Biochemist: The target is a zinc finger Ogr/Delta-type domain-containing protein from Aeromonadaceae.

Target sequence: MRVYCRECGSKGRITKTNRLSRDYTELYCQCNEAECGHTWVASVGYRHTLNPSAKTTSQMAFHLVRALPPGAQKDLLRELEGAR

Starting minibinder sequence: SSIEDLVDRLVSFLIANGLIEPDERTRRRARAAKRWAKRKAEENGGRPMIVDAIIAIIVAARMVRRGISEKYFDKIAEENADEIREIMYSLILQ

Co-folded model of the target and the binder:
């Protein structure tokens, strides 16, 4: 992971990290240009899921199957067995 | 049709349980889900299948959470349908 100095645009380096939670980390950064001398704190964190986990899909499927009208679960099983 | 009504009921169920939000993103994917499910019923001689409604809803919910445009609905539904069928089959056999 590369960081860049906002003062001079040169490459920087991450000198230390501080994990504040599972989803949020502070990055202590330093400019690689000795004459610049800029140091700063950046962060990396979770924003949102792109592809849900397989367990989330299973949970949703479970709730939807259980929400079906009476007898519809038998019809669903028949459909699924027919497709095999 | 009855398949569109089932899709609407399942969408309402997911909203009521906090699994998806009642917003325009959801409405766009729900409309795509109904179109896909209706097309599957037409391909099946006009006979709607419960499994297709469930596939459509799971795909719609995944696309809302991922921010994927509804124009990709059909492709994603076809790519994921077998996985979702296996999950449902396993759940029923428990």
């Amino acid at each position: 992971m590369r960081v860049y100095c906002r003062e001079c645009g040169s490459k920087g380096r991450i000198t230390k990290t501080n994990r504040l939670s599972r989803d949020y980390t502070e990055l202590y950064c330093q400019c690689n240009e000795a004459e610049c001398g800029h140091t700063w704190v950046a962060s990396v964190g979770y924003r949102h899921t792109l592809n849900p986990s397989a367990k989330t899909t299973s949970q949703m499927a479970f709730h939807l199957v259980r929400a079906l009208p009476p007898g519809a679960q038998k019809d669903l099983l028949r459909e699924l067995e027919g497709a095999r | 049709s009855s398949i569109e009504d089932l899709v609407d009921r399942l969408v309402s169920f997911l909203i009521a349980n906090g699994l998806i939000e009642p917003d325009e993103r959801t409405r766009r994917r729900a409309r795509a889900a109904k179109r896909w499910a209706k097309r599957k019923a037409e391909e099946n001689g006009g006979r709607p299948m419960i499994v297709d409604a469930i596939i459509a809803i799971i795909v719609a919910a995944r696309m809302v959470r991922r921010g994927i445009s509804e124009k990709y609905f059909d492709k994603i539904a076809e790519e994921n349908a077998d996985e979702i069928r296996e999950i449902m089959y396993s759940l029923i056999l428990q």

Structural biologist: The structures and outcomes here are all computed predictions, with no experimental check behind them.

Biochemist: In the first step, how is binding affected by changing the binder's Met49 to Ser and Val51 to Ile?

Structural biologist: Negatively, the prediction says, so the starting design stays. Originally, Met49 rests against the target's Glu79, while Val51 contacts target Leu76 and Leu80 and hydrogen-bonds to Glu79 through its backbone. The variant cannot be placed reliably on the target, and either mutation could be responsible.

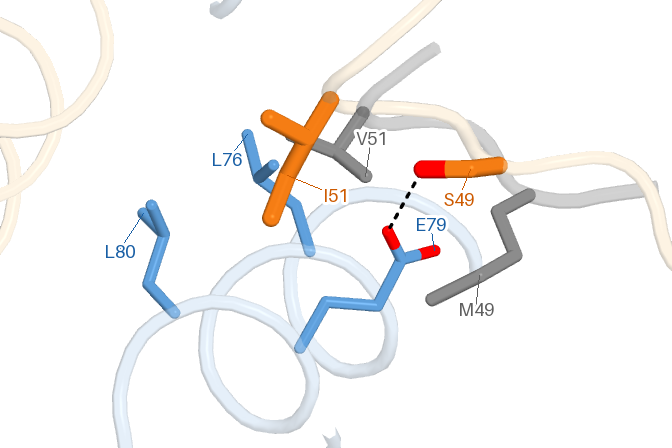
Binder mutations Val51 to Ile and Met49 to Ser, with old side chains gray, new ones orange, and target Leu76, Glu79 and Leu80 blue. Here and below, any dashes link polar atoms that lie close in one sampled model; a bond that most other predictions lack is treated as absent in the text.

Biochemist: What about Ile58 to Ala with Met88 to Glu? Worth it?

Structural biologist: Probably not; binding is predicted to fall, and both are dropped. Ile58, on binder helix 3, meets target Met60, Ala61 and Leu64, and Met88, on helix 4, meets target Leu76 and Leu80. No dependable complex emerges for the variant. Alanine may leave a cavity and glutamate may put a charge among leucines, but their effects can't be separated.

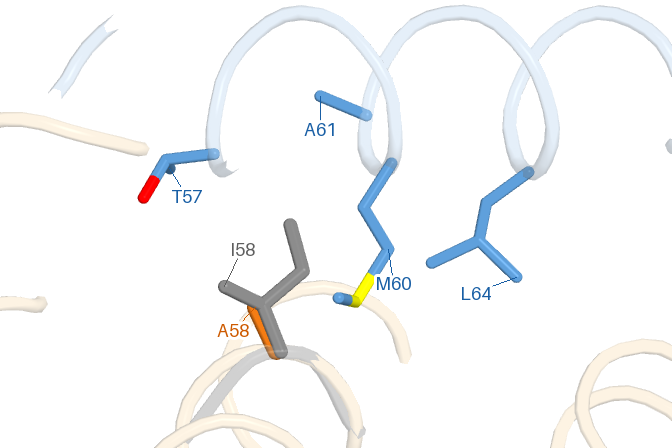
Ile58 to Ala, overlaid on the earlier design's pose, with target Thr57, Met60, Ala61 and Leu64.

Biochemist: Does Ile92 to Leu damage binding?

Structural biologist: It doesn't; predicted binding is stable. On binder helix 4, Ile92 touches target Leu76 and Leu77. Leucine keeps these and adds target Val65, while binder Tyr89 picks up target Glu81. The added contacts bring no clear advantage, so the mutation isn't kept.

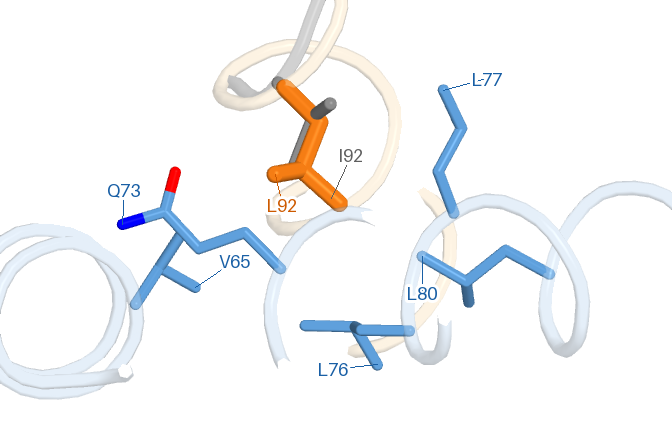
Ile92 to Leu, with target Val65, Gln73, Leu76, Leu77 and Leu80.

Biochemist: How would you categorise Leu10 to Tyr: affinity-enhancing, affinity-reducing or affinity-neutral?

Structural biologist: Affinity-reducing, as modelled, so leucine stays. Leu10 sits on binder helix 1 against the target's Leu64. With tyrosine the binding arrangement becomes uncertain, perhaps because a larger ring with a polar hydroxyl fits this hydrophobic spot poorly.

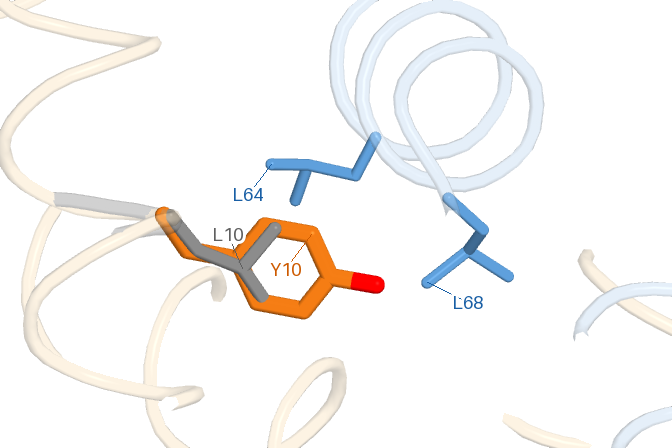
Leu10 to Tyr, overlaid on the earlier design's pose, with target Leu64 and Leu68.

Biochemist: Is a variant with Leu14 to Trp and Met49 to Phe going to bind worse?

Structural biologist: Yes, it is predicted to, and neither is kept. Leu14, also on binder helix 1, lies against target Met60 and Leu64, and Met49 reaches target Glu79 from a loop. The variant has no trustworthy placement. Rigid aromatic rings could crowd either site, though that is only an inference.

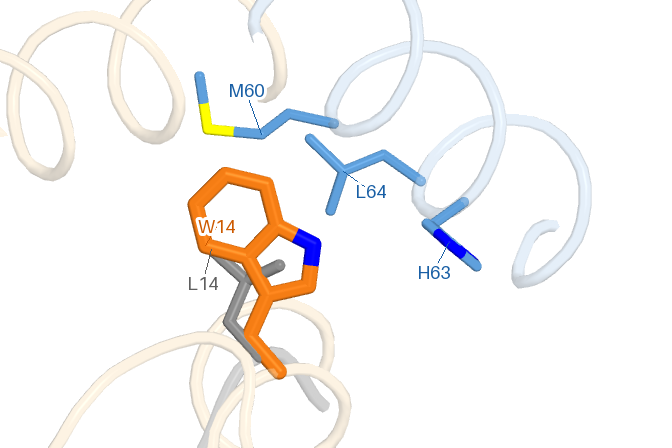
Leu14 to Trp, with target Met60, His63 and Leu64.

Biochemist: How is binding affected by Arg62 to Lys with Arg66 to Asn?

Structural biologist: It isn't, really, in the prediction, so the start remains the best design so far. On binder helix 3, Arg62 contacts target Pro52, whereas lysine only grazes target Thr57 and Met60. Binder Arg66 touches target Leu50 and Asn51 and hydrogen-bonds to the Leu50 backbone; asparagine trades all that for Pro52. The original arginine contacts seem replaceable.

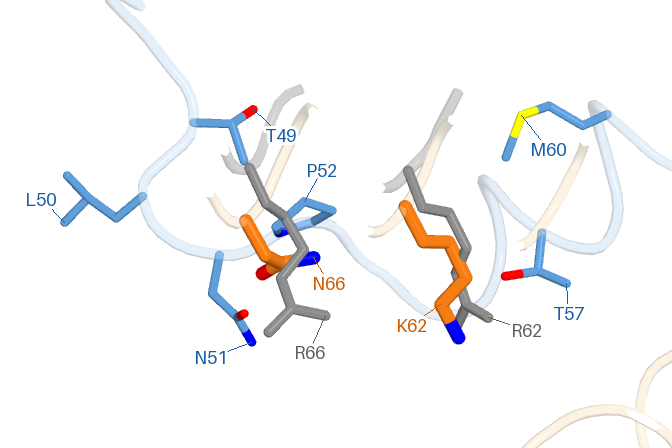
Arg62 to Lys and Arg66 to Asn, with target Leu50, Asn51, Pro52, Thr57 and Met60.

Biochemist: Are Leu19 to Phe and Val51 to Ser worth making?

Structural biologist: Probably, yes. A gain in binding is predicted, and this becomes the best design so far. Leu19, in a binder loop, has no consistent partner, but phenylalanine reaches target Gln59, Met60 and His63. Ser51 gives up valine's contacts with target Leu76 and Leu80, keeps the backbone hydrogen bond to target Glu79, and also bonds to it through its hydroxyl.

Elsewhere, binder Met88 and Ile92 gain target Val65, while binder Ile57 and Arg62 lose target Leu64 and Pro52, respectively. The ring's broader surface and the hydroxyl's pairing with a carboxylate could each help, but this step isolates neither.

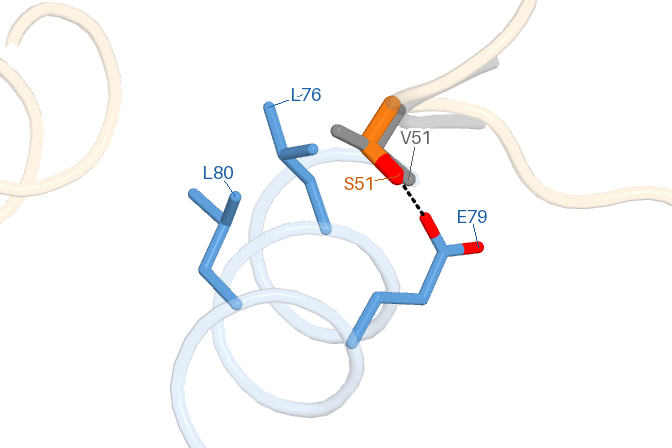
Val51 to Ser, with target Leu76, Glu79 and Leu80.

Biochemist: On that design, do Met49 to Val and Ile58 to Lys damage binding?

Structural biologist: They do; predicted binding suffers badly, and both are discarded. Beforehand, Met49 touches target Glu79, and Ile58 nestles among target Met60, Ala61 and Leu64. Afterwards there is no reliable complex to inspect. Burying lysine's charge in that nonpolar patch is a plausible cost, although the valine may contribute.

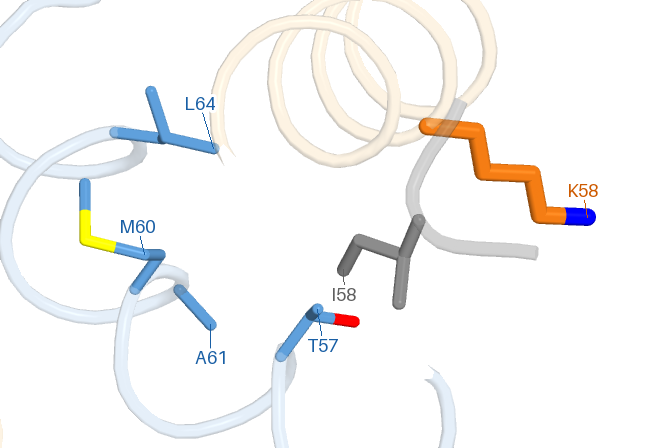
Ile58 to Lys, with target Thr57, Met60, Ala61 and Leu64.

Biochemist: Is Ile54 to Trp affinity-enhancing, affinity-reducing or affinity-neutral?

Structural biologist: Strongly affinity-reducing, by prediction, so isoleucine stays. Ile54, on binder helix 3, contacts target Leu64, and the tryptophan variant finds no convincing fit. This mutation comes alone, so the loss belongs to it. The likely reason is that the indole is too bulky for the space between the helices.

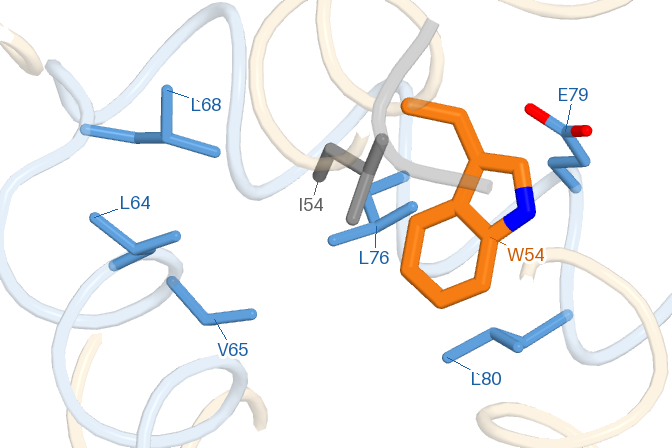
Ile54 to Trp, with target Leu64, Val65, Leu68, Leu76, Glu79 and Leu80.

Biochemist: Will Met49 to Thr with Gln94 to Tyr bind worse?

Structural biologist: Yes, weaker binding is expected, and the pair is left behind. Threonine touches target Glu79 as methionine does. At the binder's C-terminus, Gln94 brushes the target's Arg66, while tyrosine has no lasting contact. Binder Ile92 also loses target Val65. These small shifts don't clearly explain the decline or say which mutation causes it.

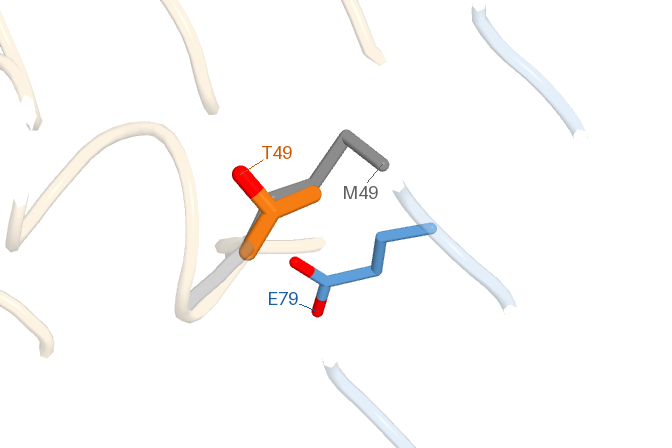
Met49 to Thr, with the old binder overlaid on the new pose and target Glu79 shown.

Biochemist: How is binding affected by Ile92 to Leu, now that the binder carries Phe19 and Ser51?

Structural biologist: Positively, according to the prediction, and it joins the best design so far. Leucine retains isoleucine's contacts with target Val65, Leu76 and Leu77 and extends to Gln73. Branching farther from the backbone may suit this surface. Since the same mutation makes no clear difference in the starting design, its value appears to depend on the rest of the binder.

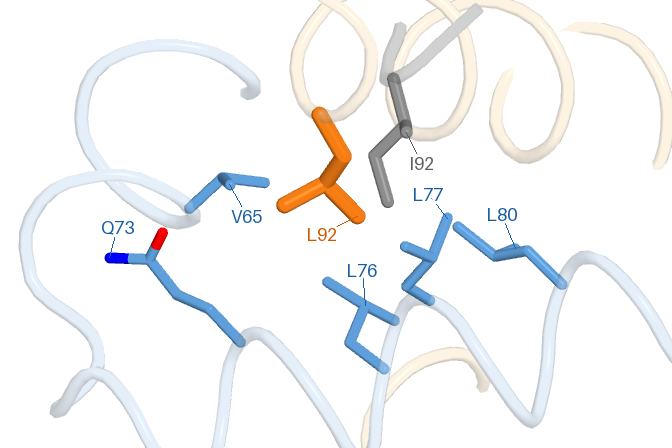
Ile92 to Leu, with target Val65, Gln73, Leu76, Leu77 and Leu80.

Biochemist: Is changing the binder's Arg65 to Asp worth it?

Structural biologist: Not for binding; no change is expected, and arginine stays. It has no regular target partner from its place on helix 3, and aspartate only skims target Tyr46, His48 and Thr49. Tolerating a charge reversal suggests that the position is peripheral.

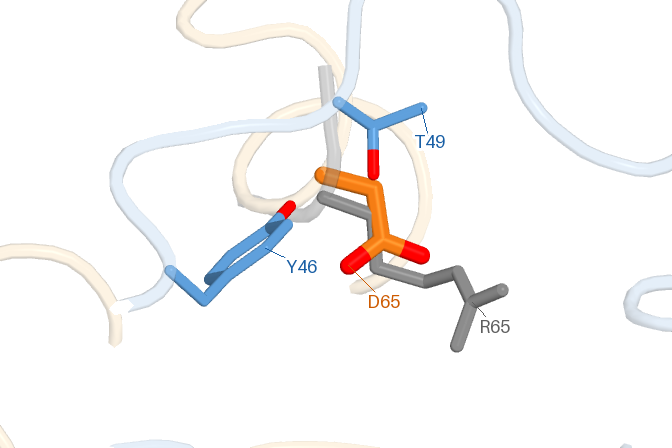
Arg65 to Asp, with the old binder overlaid on the new pose and target Tyr46 and Thr49 shown.

Biochemist: Does Gly18 to Gln harm binding?

Structural biologist: It doesn't; modelled binding holds steady. Neither residue makes a persistent target contact from this binder loop, so the added side chain seems to have little to do. Glycine is retained.

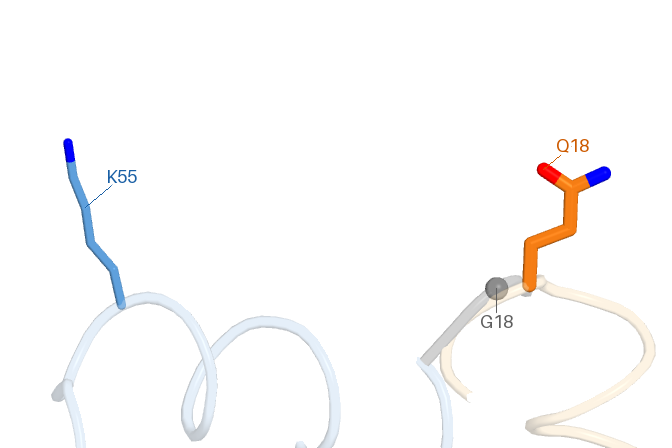
Gly18 to Gln, with target Lys55.

Biochemist: Categorise Phe13 to Val with Leu91 to Ile: does the pair enhance affinity, reduce it or leave it alone?

Structural biologist: It enhances predicted affinity, and both enter the best design so far. On binder helix 1, the smaller valine keeps phenylalanine's contacts with target His63, Leu64 and Ala67. On helix 4, isoleucine keeps leucine's contacts with target Ala61 and Phe62 and adds Val65.

Binder Asn17 now rests against target His63 and hydrogen-bonds to it, and binder Ile87 gains target Thr57. Removing the ring may let helix 1 settle differently, and isoleucine may fill its hydrophobic site better, but the credit belongs to the pair.

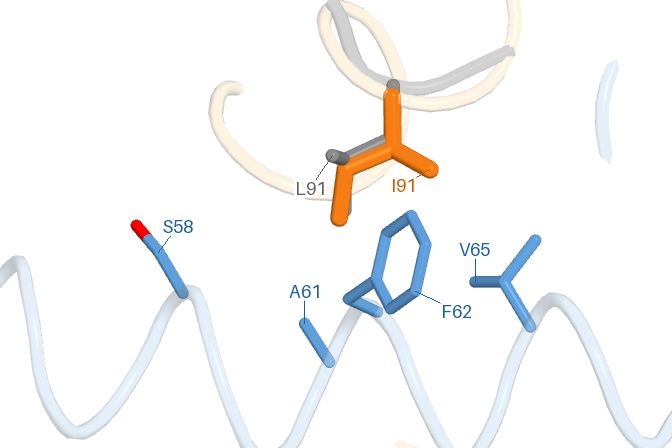
Leu91 to Ile, with target Ser58, Ala61, Phe62 and Val65.

Biochemist: Is the variant with Ser51 to Ala and Ile54 to Met going to bind worse?

Structural biologist: No, about equally in the prediction, so it isn't adopted. Alanine loses serine's side-chain hydrogen bond to target Glu79 but keeps the backbone bond. Methionine extends isoleucine's contact with target Leu64 to Val65 and Leu68. Meanwhile, binder Ile50, Ile58 and Met88 lose target Leu68, Met60 and Leu76, respectively, so gains and losses may cancel. Flexible methionine seems to fit where tryptophan does not.

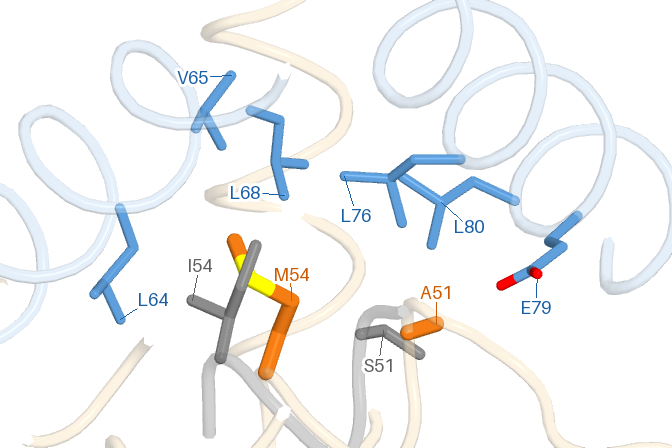
Ile54 to Met and Ser51 to Ala, with target Leu64, Val65, Leu68, Leu76, Glu79 and Leu80.

Biochemist: What does Leu14 to Met do to binding?

Structural biologist: Very little, as computed, and leucine stays. Both side chains lie against target Met60 and Leu64, as suits hydrophobic residues of similar size. Elsewhere, binder Arg62 gains target Pro52 and binder Val13 loses target His63.

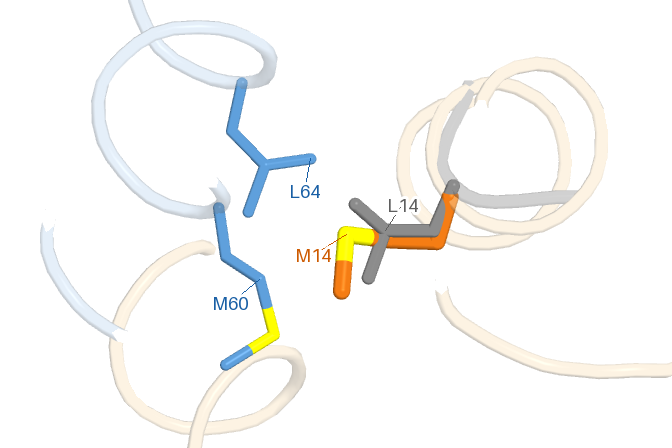
Leu14 to Met, with target Met60 and Leu64.

Biochemist: Would Arg62 to Gln with Arg66 to Asn be worthwhile?

Structural biologist: Not for binding; no change is predicted, and both arginines remain. Here Arg62 touches target Met60; glutamine keeps that and hydrogen-bonds to target Thr57 and the Ser53 backbone. Asparagine exchanges Arg66's contact with target Pro52 for a hydrogen-bonded contact with target Thr49. Binder Ile87 loses Thr57. The new hydrogen bonds may gain little because they replace bonds to water.

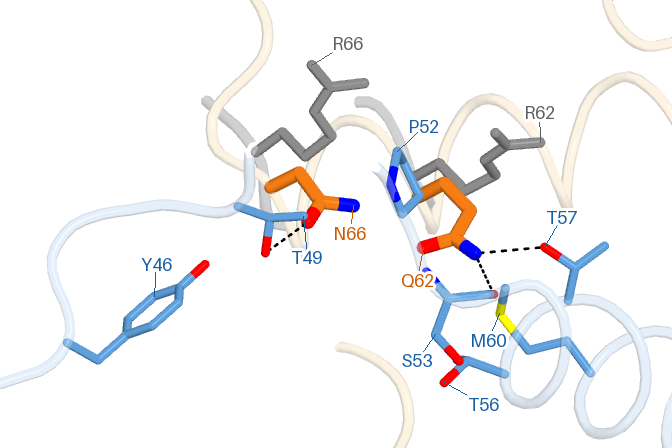
Arg62 to Gln and Arg66 to Asn, with target Thr49, Pro52, Ser53, Thr57 and Met60.

Biochemist: Assess whether Ser51 to Tyr with Arg66 to Leu damages binding.

Structural biologist: It doesn't; binding is expected to be stable, and neither is carried forward. Tyrosine loses serine's side-chain bond to target Glu79, preserves the backbone bond, and lies across target Glu79, Leu80 and Ala83. Binder Ile50 adds contacts with target Asp75 and Glu79. Leucine gives up arginine's contact with target Pro52 and scarcely reaches Thr49. The extra packing may merely offset what is lost.

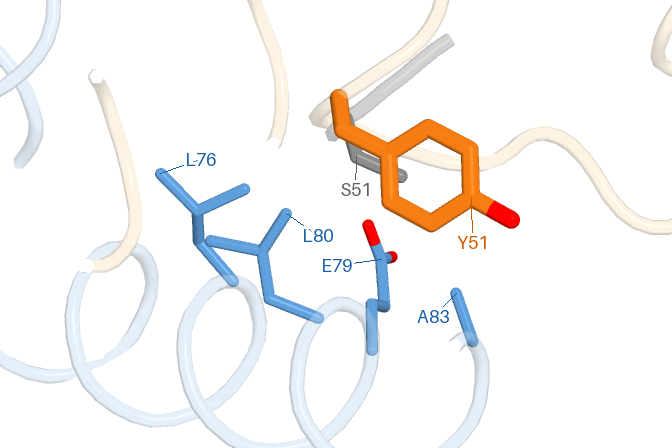
Ser51 to Tyr, with target Leu76, Glu79, Leu80 and Ala83.

Biochemist: Would you call Arg65 to Asn affinity-enhancing, affinity-reducing or affinity-neutral?

Structural biologist: Affinity-neutral, as predicted, so arginine stays. In this design it makes only glancing contact with target Thr56, and asparagine has no stable partner, which again suggests a position at the edge of the interface.

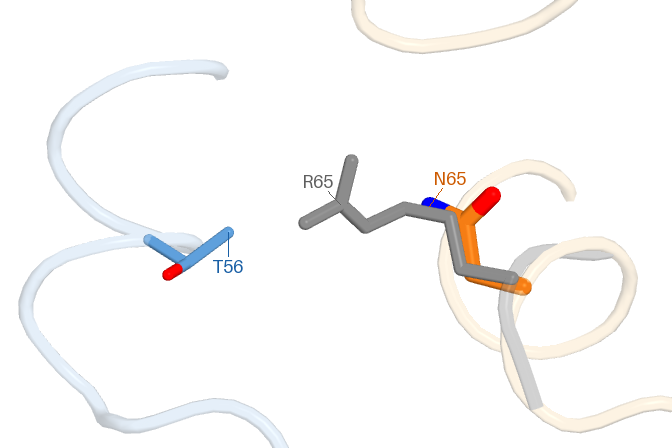
Arg65 to Asn, with target Thr56.

Biochemist: Which design comes out best overall?

Structural biologist: The one carrying Phe13 to Val, Leu19 to Phe, Val51 to Ser, Leu91 to Ile and Ile92 to Leu. The predictions place it far above the start and model its interface with confidence.

Final sequence: SSIEDLVDRLVSVLIANGFIEPDERTRRRARAAKRWAKRKAEENGGRPMISDAIIAIIVAARMVRRGISEKYFDKIAEENADEIREIMYSILLQ

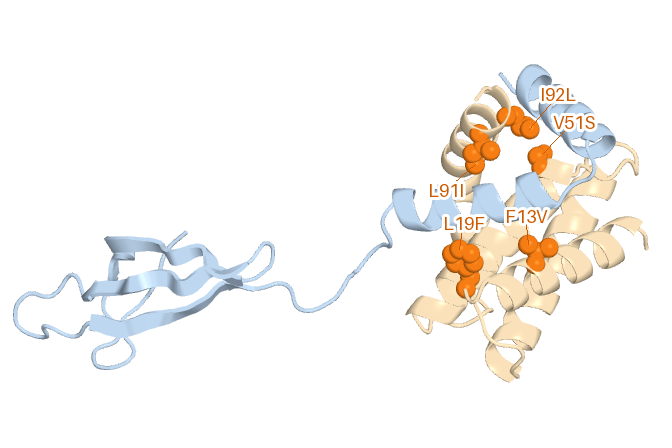
The whole final complex, with the target pale blue, the binder pale orange, and side chains that differ from the start as orange spheres.

Biochemist: So what does this target want from a binder?

Structural biologist: The predictions favor a closely fitted hydrophobic surface against its helices. Binder Leu10, Val13, Leu14, Ile54 and Ile58 surround target Leu64 with modestly sized nonpolar side chains, while binder Phe19 adds an aromatic ring beside target Met60 and His63. On binder helix 4, Met88, Tyr89, Ile91 and Leu92 together cover target Phe62, Val65, Leu76, Leu77 and Leu80, where even side-chain branching can matter.

Polar contacts border that surface. The backbones of binder Ile50 and Ser51 hydrogen-bond to target Glu79, binder Asn17 bonds to target His63, and binder Glu86 forms a salt bridge with target Arg84, though none of these is tested alone. Binder positions 18, 62, 65 and 66 accept the replacements tried without predicted gain, as does position 51 with alanine or tyrosine in paired mutations.

The predictions disfavor bulky aromatics at binder positions 10 and 54. Less certainly, because the mutations come in pairs, they argue against tryptophan at 14, alanine or lysine at 58, glutamate at 88 and replacing Met49. Overall, they favor refining the shape of the hydrophobic core while keeping charge and excess bulk out of it.